VH and VL here are the two chains of an antibody Fv, and their residues are numbered sequentially along each chain. The target is the large ribosomal subunit protein uL29 from the Bacteroidota/Chlorobiota group, a small protein of the ribosome.

Target, uL29: MKPSKPADLRHLTDAELEQQMKDNESSLVDMQFNLAVGTLENPSAIPILKRDIARMKTILNERSRSGEVV
Starting design, VH and VL: VH: EVQLVESGGGLVQPGGSLRLSCVASGLDFDYFAYSWVRQAPGKGLEWVSAISGLEGNTYYSDSVKGRFTISRDSSMNTLYLQMDSLRVEDTAVYFCARIPLHFGALFGGNPKYFSYWGQGTLVTVSS VL: QSVVTQPPSVSAAPGQKVTISCSGGSFGIGNVYVSWYQQLPGTAPKLLIYDNNKRLSGIPDRFSGSKSGTSATLDITGLQTGDEADYYCGTYDSSLNAYVFGGGTKLTVL

This is the structural model for those sequences.
């Protein structure tokens, strides 16, 4: 599993970014539970999803400061 | 922009074969899992098959096991459904749908929800 | 075959509230997640609610979901004529080792 490219994230609308962040958060809750009980097959995905959330937050903050609505 | 576009539907005789394609756009194709869901004319939704992200685990409804094969080509951002030994009851609109990445034994790695859908492609199995 | 039950139809006037139920399958077994989908006539389904009660971005808060015990519900308040559609719940069913949709509920706004 690879992190999202910044250019791909920047082509998403604000609504798409917001939903993708929510999807990653939902996946992380399940993955963190499965890690804790020893059933997670790919624990290296956790930092990737977290990094992509952080990148999407940065893009949304940049758009908010510029007044841009995509 | 997130888009899913199905193609490959058509008219086929019972016992025949078709291959459906779904081209995905947006984020990296391997980031997500994908599913086929079908709807016979005038009927409800029926889940058909799913394929997980990088692991490539496949899941099938009992109604299609042994006849349908789901696959993906990440270089083409494309999901496939190979349908063999088609029956009249396979007549439906076939949708592809995107699933957020999900791991864990709690649900066996099965799909959790379908966040984006294509507009569907019609398969008619008729003699 | 679906093991998840929904009423086949519901109706109410504009501005009113409807509740659509979804029950059966693995609902009484913990950690079951329910999703709700809207299908307007002649269109593809659209996700409304995921993880029992979370709205997809852009879905107004007059759509709400909940899960309790052996059932889940979709509440739609402030009904509009544009809400006339088929509504499906969906969940993983461990006894079938498969994802399952409910049979669907046709909402009529009178």
């Amino acid at each position: 599993m690879k992190p999202s490219k910044p250019a791909d994230l920047r082509h998403l609308t604000d609504a798409e970014l917001e939903q993708q962040m929510k999807d990653n958060e939902s996946s992380l809750v399940d993955m963190q539970f499965n890690l804790a009980v020893g059933t997670l097959e790919n624990p290296s995905a956790i930092p990737i999803l977290k990094r992509d959330i952080a990148r999407m937050k940065t893009i949304l903050n940049e758009r908010s400061r510029s007044g841009e609505v995509v | 922009e997130v888009q899913l576009v199905e193609s490959g539907g058509g008219l086929v005789q019972p016992g025949g074969s078709l291959r459906l394609s779904c081209v995905a756009s947006g984020l990296d194709f391997d980031y997500f899992a994908y599913s086929w869901v079908r709807q016979a004319p005038g009927k409800g939704l029926e889940w058909v098959s799913a394929i997980s992200g990088l692991e490539g685990n496949t899941y099938y409804s009992d109604s299609v096991k042994g006849r349908f094969t789901i696959s993906r080509d990440s270089s083409m951002n494309t999901l496939y459904l190979q349908m063999d030994s088609l029956r009249v009851e396979d007549t439906a609109v076939y949708f592809c749908a995107r699933i957020p990445l999900h791991f864990g034994a709690l649900f066996g790695g099965n799909p959790k929800y379908f966040s984006y859908w294509g507009q569907g492609t019609l398969v008619t199995v008729s003699s | 075959q679906s093991v998840v039950t929904q009423p086949p139809s519901v109706s109410a006037a504009p501005g009113q509230k409807v509740t659509i139920s979804c029950s059966g399958g693995s609902f009484g077994i913990g950690n079951v997640y329910v999703s709700w989908y809207q299908q307007l006539p002649g269109t593809a389904p659209k996700l409304l609610i995921y993880d029992n009660n979370k709205r997809l971005s852009g879905i107004p808060d007059r759509f709400s979901g909940s899960k309790s015990g052996t059932s889940a519900t979709l509440d739609i308040t402030g009904l509009q004529t544009g809400d006339e559609a088929d509504y499906y719940c969906g969940t993983y069913d461990s006894s079938l080792n498969a994802y399952v949709f409910g049979g669907g509920t046709k909402l009529t706004v009178l």

The site on the target is mostly helical, running from D8 through N34 and picking up again at I48 and D52, with loop residues M1 to S4 and T39 to N42 at its edges. It mixes greasy patches (L9, L12, M31, I48) with many acids (D8, E16, E18, D23, D30, D52) and a few lysines. In the starting model VH does most of the work. Its L27 sits among target D8, L9, L12 and Q20, Y31 reaches M1, L49, N24 and D52, and the long third loop runs along D23, S27, D30 and M31. VL adds Y33, D51, L56 and S57, which meet D30, S26 and Q19. All structures and all changes in binding described here are computed, not measured.

The first mutant, VH Y31E + Y116R, ranks worse than the starting design, which stays the running best. VH Y31 lies against target M1, L49 and D52 and hydrogen-bonds to N24 and D52, while Y116 only skirts E16 and Q19. Neither new side chain is placed reliably by the model. A likely problem is charge, since E31 puts an acid beside the acidic D52, though the pair of mutations leaves the blame unassigned.

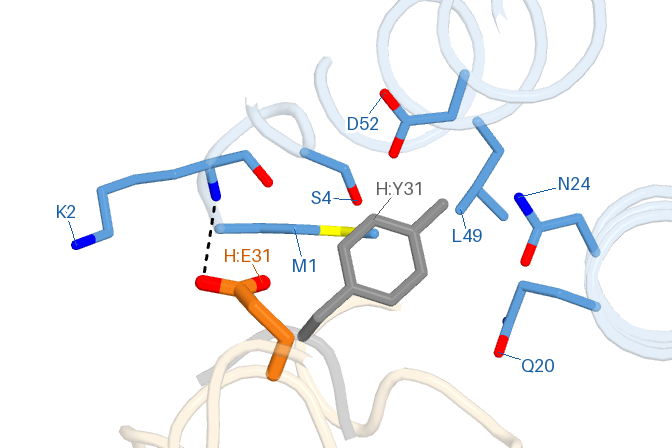
Close-up of VH Y31E, with the old side chain gray, the new one orange and target residues including M1, N24, L49 and D52 blue. These views use one predicted model apiece and draw its polar contacts as dashes; the text counts only contacts that most of the models share.

VH Y31F + L101N + Y116N + VL Y50R ranks far worse, and the running best stands. In that design VH L101 covers target M1 and its backbone hydrogen-bonds to S27, and VL Y50 sits at the fringe of Q19 and K22. The mutant's contacts can't be read with confidence. One possible cost is R50, which brings positive charge close to the positive K22, but four mutations at once isolate nothing.

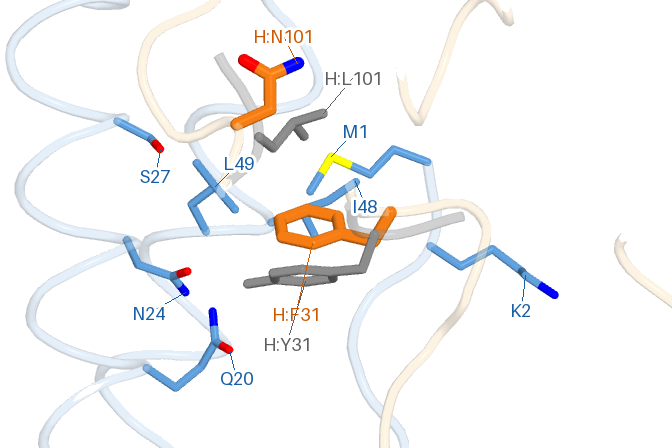
Close-up of VH Y31F and L101N, laid onto the earlier design's pose, with target M1, N24, S27 and L49.

With VH Y31I + L54W + P100Y + VL R55L, computed binding goes down sharply, so nothing is carried forward. VH L54 rests on target M1, P100 rests on D23, and VL R55 passes near Q19 and K22. Isoleucine at VH 31 can't make the hydrogen bonds that Y31 makes to N24 and D52, which may be part of the loss. The new pose is too uncertain to say more.

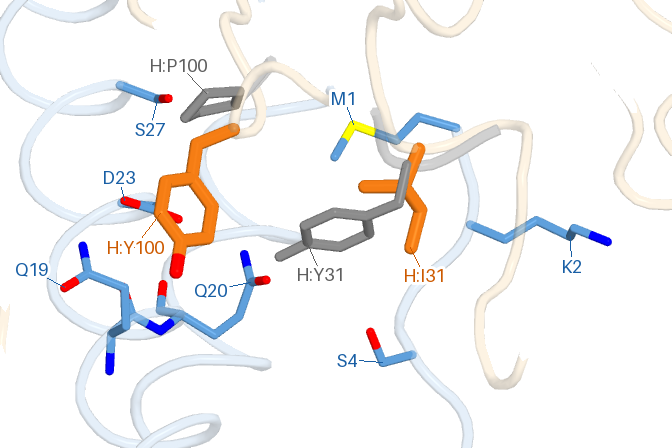
Close-up of VH Y31I and P100Y, laid onto the earlier design's pose, with target M1, D23 and S27.

VH L27D + P100S ranks far worse than the running best, which is kept. VH L27 is a greasy side chain nestled against target D8, L9, L12 and Q20. Aspartate there is charged, a poor match for L9 and L12, and it also faces the like charge of D8. That is a reasonable inference for part of the drop, although P100S changes the contact with D23 at the same time.

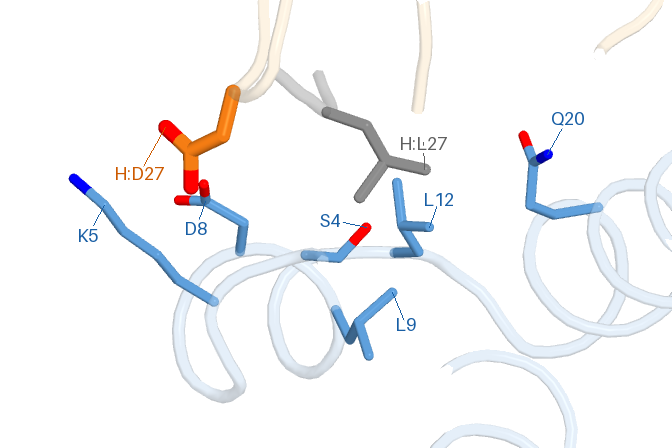
Close-up of VH L27D, laid onto the earlier design's pose, with target D8, L9, L12 and Q20.

VH L27I + N57H + VL L56Q ranks worse, and the running best doesn't change. Isoleucine keeps VH 27 greasy but changes its shape, which may fit less well among D8, L9, L12 and Q20. VH N57 only grazes target E41, and VL L56 lies on Q19. No trustworthy contacts emerge for the three replacements, so their shares can't be separated.

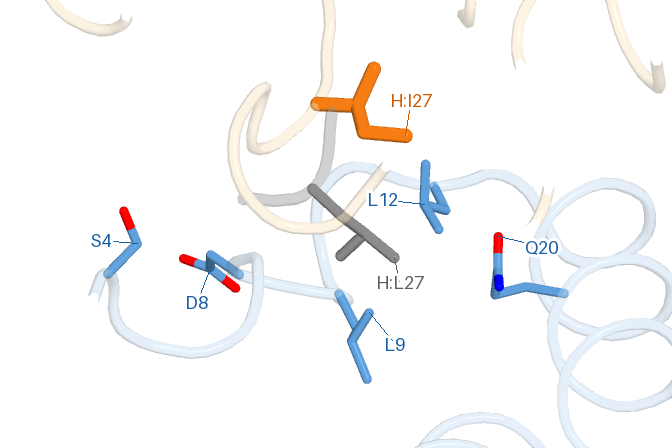
Close-up of VH L27I, with target D8, L9, L12 and Q20.

VH D28N + L101W + H102Q ranks far lower, leaving the running best in place. VH D28 forms a salt bridge with target K2, L101 covers M1, and H102 hydrogen-bonds to D30. Asparagine has no charge, so D28N gives up the salt bridge, a plausible cost. The larger tryptophan and the swapped polar group at 102 may matter as much, and the modelled pose is too unsure to tell.

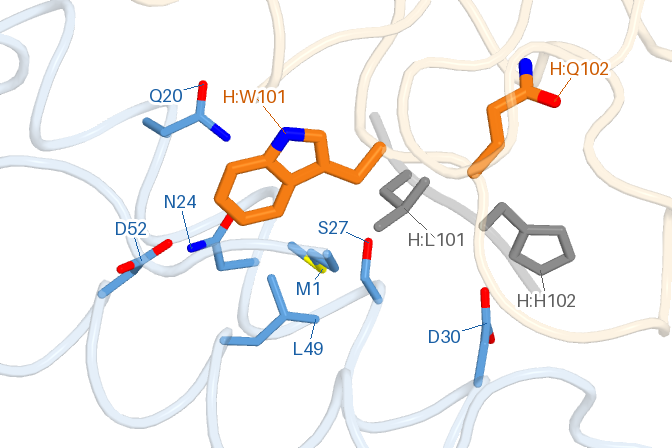
Close-up of VH L101W and H102Q, with target M1, S27 and D30.

For VH P100A + Y116E + VL S57T, computed binding goes down by a large margin, and all three mutations are dropped. VL S57 is a small residue held tightly to target Q19 by side-chain and backbone hydrogen bonds. Threonine can still hydrogen-bond but is bulkier, so crowding is one possible reason. At VH 116, glutamate also brings an acid near the acidic E16. The contacts of the mutant aren't resolved well enough to choose.

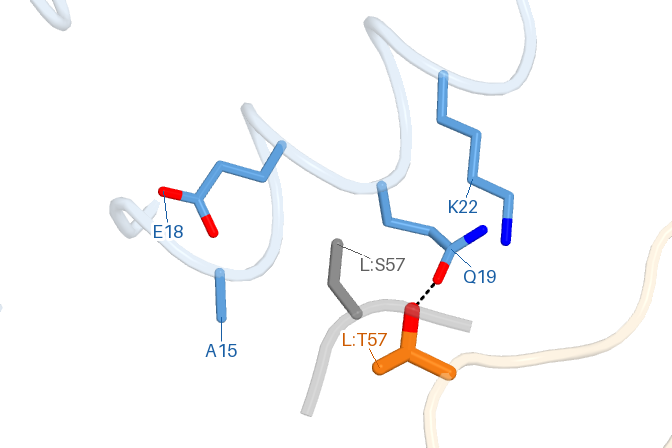
Close-up of VL S57T, with target A15, E18, Q19 and K22.

VH L27I + Y31S + Y113M + VL Y50H ranks far worse, and the running best remains. VH Y113 both hydrogen-bonds to target D23 and rests against it. Methionine has no hydroxyl to offer that aspartate, which probably hurts. Serine at VH 31 is also much smaller than the tyrosine that reached M1, L49 and D52. Four mutations share the result, and none can be singled out.

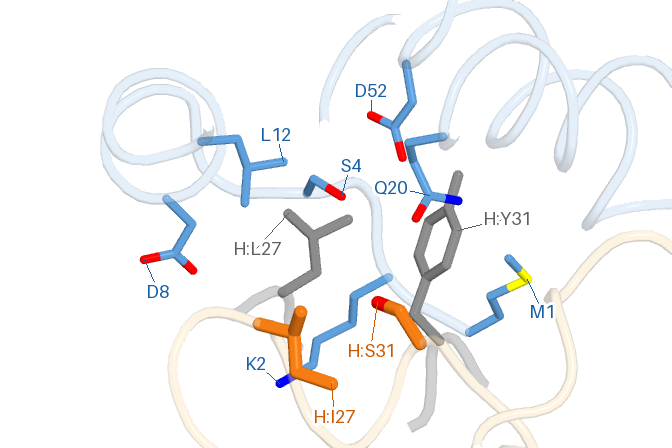
Close-up of VH Y31S and L27I, laid onto the earlier design's pose, with target M1, D8, L12 and D52.

VH L101I + S115K ranks worse, so the running best holds. VH S115 is at the margin of target D23, where a lysine might be expected to find a partner of opposite charge. VH 101 stays greasy, with only a change of shape near M1 and S27. The contacts don't explain this result, and the model gives no dependable placement for either side chain.

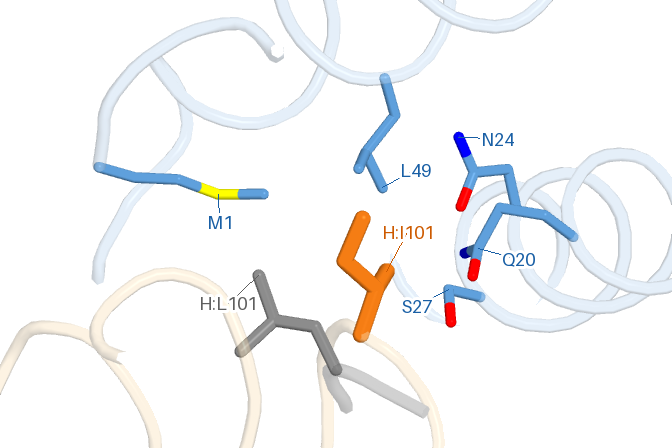
Close-up of VH L101I, laid onto the earlier design's pose, with target M1, S27 and L49.

VH G104A + VL D51L ranks far below the running best, which is retained. VH G104 comes close to target N34 and T39 without much contact, and VL D51 hydrogen-bonds to S26. Leucine can't make a side-chain hydrogen bond, so losing the one to S26 is a sensible suspect. The extra methyl group at VH 104 could also contribute, and the two effects aren't separated.

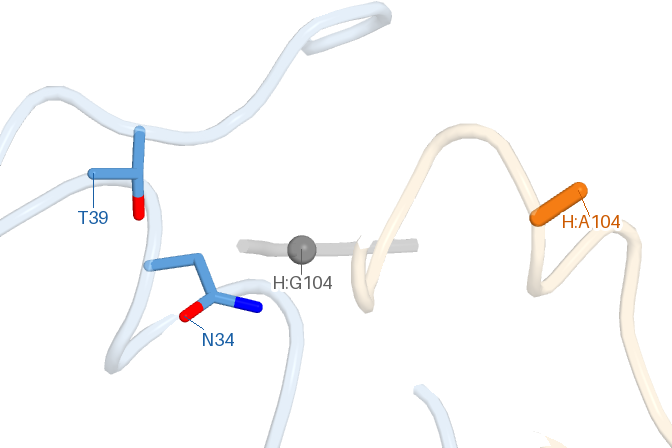
Close-up of VH G104A, laid onto the earlier design's pose, with target N34 and T39.

VH P100V + F103I + S115G + Y116V ranks far worse, and none of it is kept. VH F103 fills a greasy spot against target M31, L40, N42 and A45, with its backbone hydrogen-bonded to N34. Isoleucine is greasy too, but it is smaller and lacks the aromatic ring, so it probably covers less of that surface. The other three mutations touch the D23, E16 and Q19 side of the loop and confuse the picture.

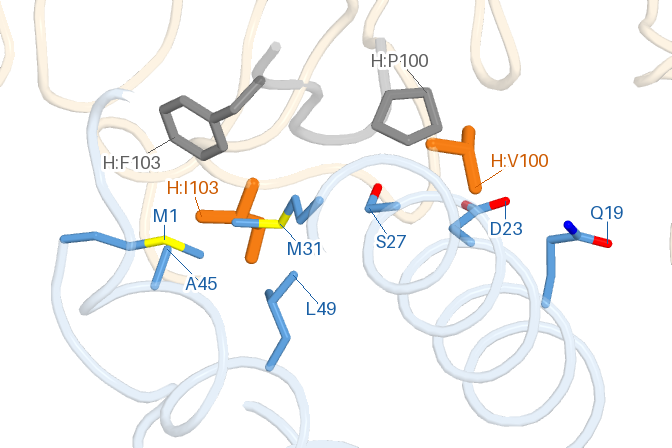
Close-up of VH F103I and P100V, laid onto the earlier design's pose, with target D23, S27, M31 and A45.

VL L56I + N97G ranks better and becomes the new running best, carrying both mutations forward. I56 rests on target Q19 just as L56 did, and VL 97 has no steady contact with the target before or after. Elsewhere, VH D28 loses its salt bridge with K2. On contacts alone nothing accounts for the gain, so it belongs to the pair.

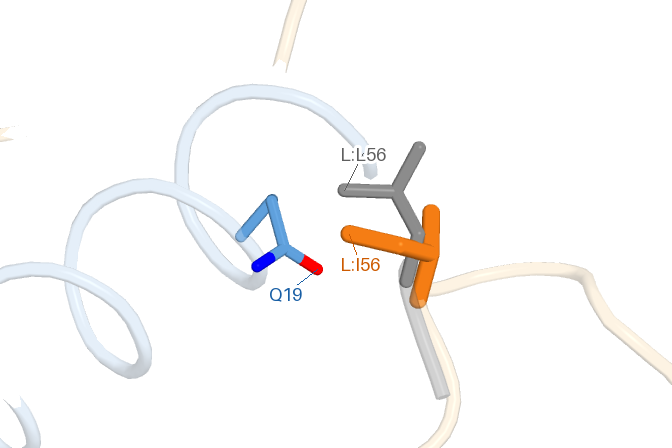
Close-up of VL L56I, with target Q19.

VH Y31F + Y113F ranks far worse than this new running best, which stays. Each mutation keeps the aromatic ring and removes the hydroxyl. In the running best, VH Y31 hydrogen-bonds to target D52 and Y113 to D23. Losing the bond to D23 is a likely cost, in line with the earlier Y113M mutant, but the two changes come together and the mutant's own pose isn't firm.

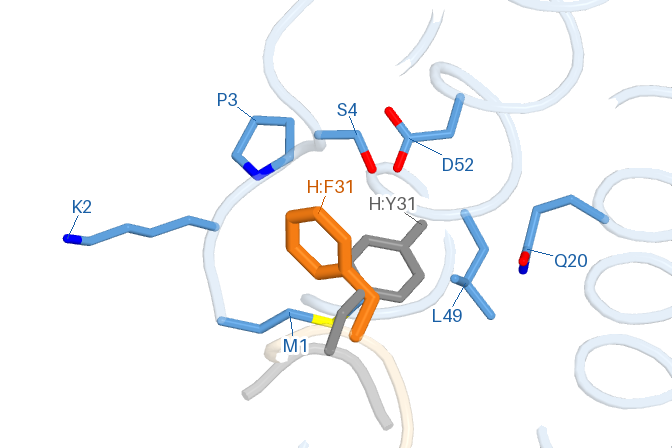
Close-up of VH Y31F, laid onto the earlier design's pose, with target M1, L49 and D52.

VH F32Q + K112Y ranks far lower, and the running best is unchanged. VH K112 forms a salt bridge with target D30 and hydrogen-bonds to S26, while F32 lies over Q20. Tyrosine carries no positive charge, so the salt bridge can't survive K112Y, and that is a probable source of loss. F32Q also swaps an aromatic ring for a polar chain, and its share is unknown.

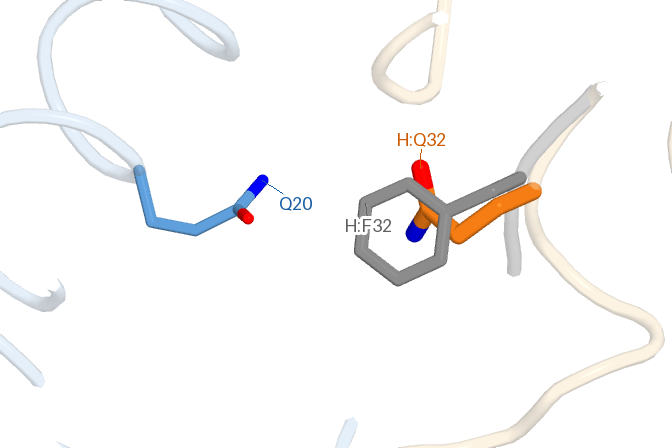
Close-up of VH F32Q, laid onto the earlier design's pose, with target Q20.

With VH L54F + L106F + VL I56P, computed binding goes up, and all three mutations join the running best. VH F54 still covers target M1 and now reaches N42 as well, perhaps because phenylalanine is larger than leucine. VH 106 moves from D30 to F33, a ring meeting a ring. VL P56 gives up its solid contact and merely brushes Q19 and K22. Nearby, VH A105 gains a backbone-to-backbone hydrogen bond with T39, F107 reaches D30, and Y113 adds S26. The three mutations share the credit.

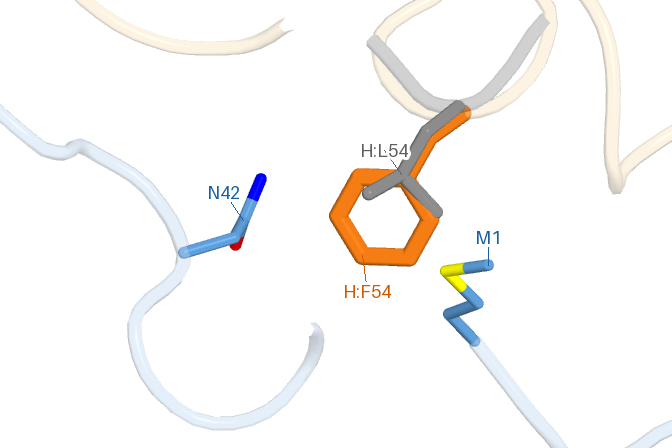
Close-up of VH L54F, with target M1 and N42.

VH F32H + VL S57R ranks far worse, so the running best stays put. In it, VL S57 hydrogen-bonds to target E18, its backbone hydrogen-bonds to Q19, and it lies snugly on Q19. Arginine might like the acid at E18, but it is far larger than serine, and crowding is a fair guess. VH F32H also alters the aromatic contact with Q20, and no reliable pose separates the two.

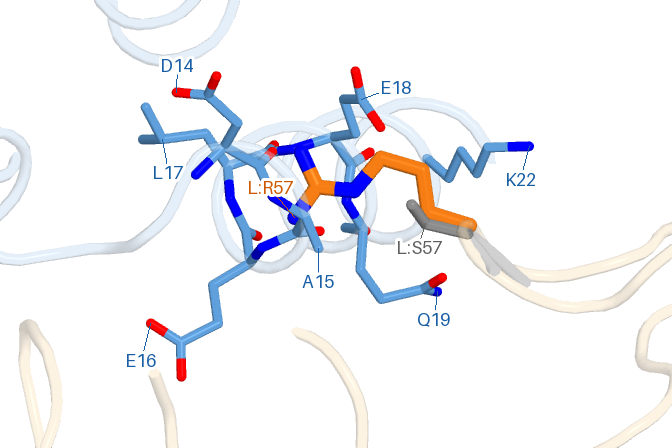
Close-up of VL S57R, laid onto the earlier design's pose, with target A15, E18, Q19 and K22.

VH Y31W + S115T ranks better and is the new running best with both mutations. VH W31 gives up the tyrosine's hydrogen bonds to target N24 and D52 and its contact with M1, and settles on I48 and L49 instead. T115 turns a passing approach to D23 into a hydrogen bond, and also covers Q19. That added contact may help. Some contacts are lost too: VH L101 with M1, F103 with N42, and the A105 bond with T39. The pair shares the gain.

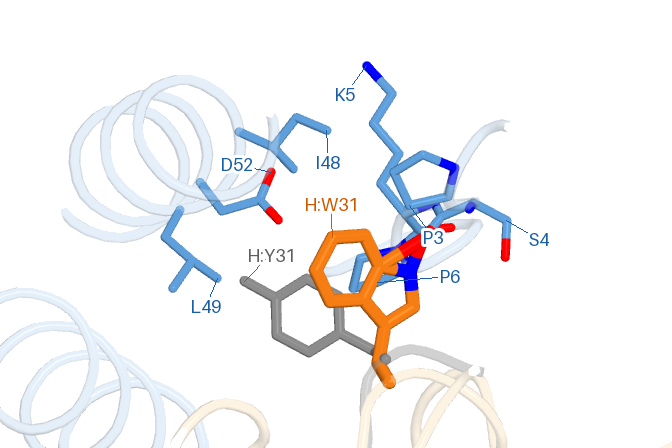
Close-up of VH Y31W, with target I48, L49 and D52.

VH W31K + E55N + VL N31G + S94D ranks better again, and all four mutations enter the running best. VH K31 trades the greasy contact with target I48 and L49 for a salt bridge with D52 and a hydrogen bond to the backbone of K2. Opposite charges meeting at D52 are a plausible help. E55N also removes an acid that sat near the acidic E41. VL 31 and 94 have no steady contact with the target afterwards. On the debit side, VH D28 now lies near the like-charged D8, and K112 loses its packing on D30 but keeps the salt bridge. None of the four is tested alone.

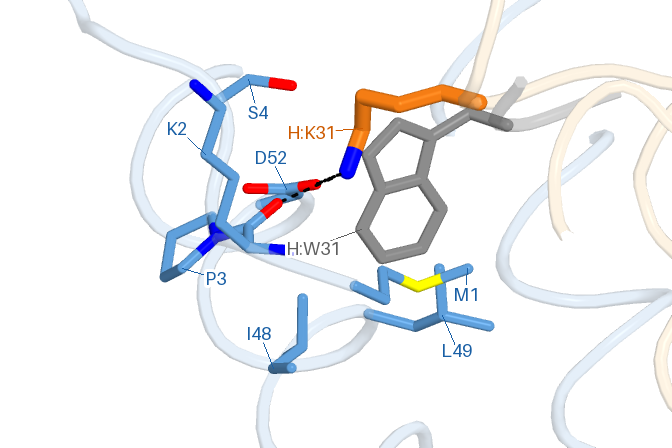
Close-up of VH W31K, with target K2, I48, L49 and D52.

This mutant is the overall best, and it ranks far better than the starting design. Against that design it carries VH Y31K, L54F, E55N, L106F and S115T, and VL N31G, L56P, S94D and N97G. Whether it binds in reality is unknown.

Final design, VH and VL: VH: EVQLVESGGGLVQPGGSLRLSCVASGLDFDKFAYSWVRQAPGKGLEWVSAISGFNGNTYYSDSVKGRFTISRDSSMNTLYLQMDSLRVEDTAVYFCARIPLHFGAFFGGNPKYFTYWGQGTLVTVSS VL: QSVVTQPPSVSAAPGQKVTISCSGGSFGIGGVYVSWYQQLPGTAPKLLIYDNNKRPSGIPDRFSGSKSGTSATLDITGLQTGDEADYYCGTYDDSLGAYVFGGGTKLTVL

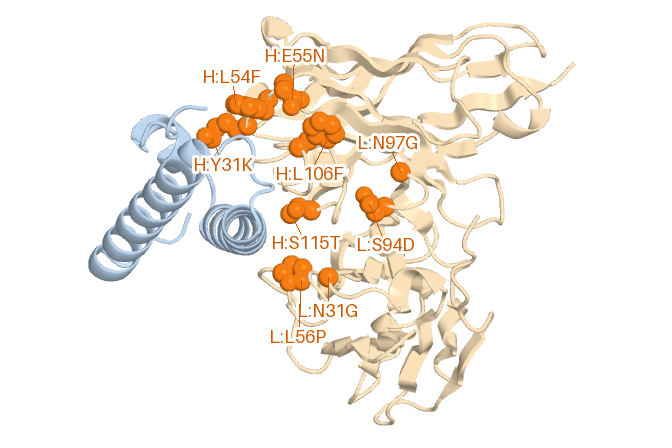
The whole final complex, with the target pale blue, the binder pale orange and the side chains that differ from the start shown as orange spheres.

What the predictions favor against this target is a VH-led interface that pairs greasy side chains with the greasy patches and answers the acids with positive charge or hydrogen bonds. Since every mutant changes at least two positions, these lessons are tendencies, not proofs.

VH 31 faces D52. Lysine suits it best so far, tryptophan also appears in a better-ranked mutant, and glutamate, phenylalanine, isoleucine and serine all appear in worse ones. VH 27 wants leucine among D8, L9, L12 and Q20, as neither aspartate nor isoleucine does well there. VH 32 keeps its phenylalanine over Q20, and VH 54 favors phenylalanine on M1, whereas tryptophan came with a large drop.

In the third VH loop, P100 at D23 is best left alone: alanine, serine, valine and tyrosine all came with large drops. L101 and F103 are also safest unchanged. K112 supplies the positive charge for D30, and Y113 the hydroxyl for D23. Threonine at 115 adds a second hydrogen bond to D23, while lysine and glycine there came with losses.

On VL, D51 should keep its hydrogen bond to S26, and S57 should stay small beside E18 and Q19. Position 56 is more forgiving, with isoleucine and then proline both in better-ranked mutants, though glutamine was in a worse one.

The things to avoid are acids placed next to D8, D52 or E41, bulk at VL 57, and the loss of polar groups that already meet D23, D30 or S26. VH D28, now close to D8, is a remaining weak point, but the one mutant that changed it, to asparagine along with two other mutations, ranked far worse, so it isn't a clear invitation to change.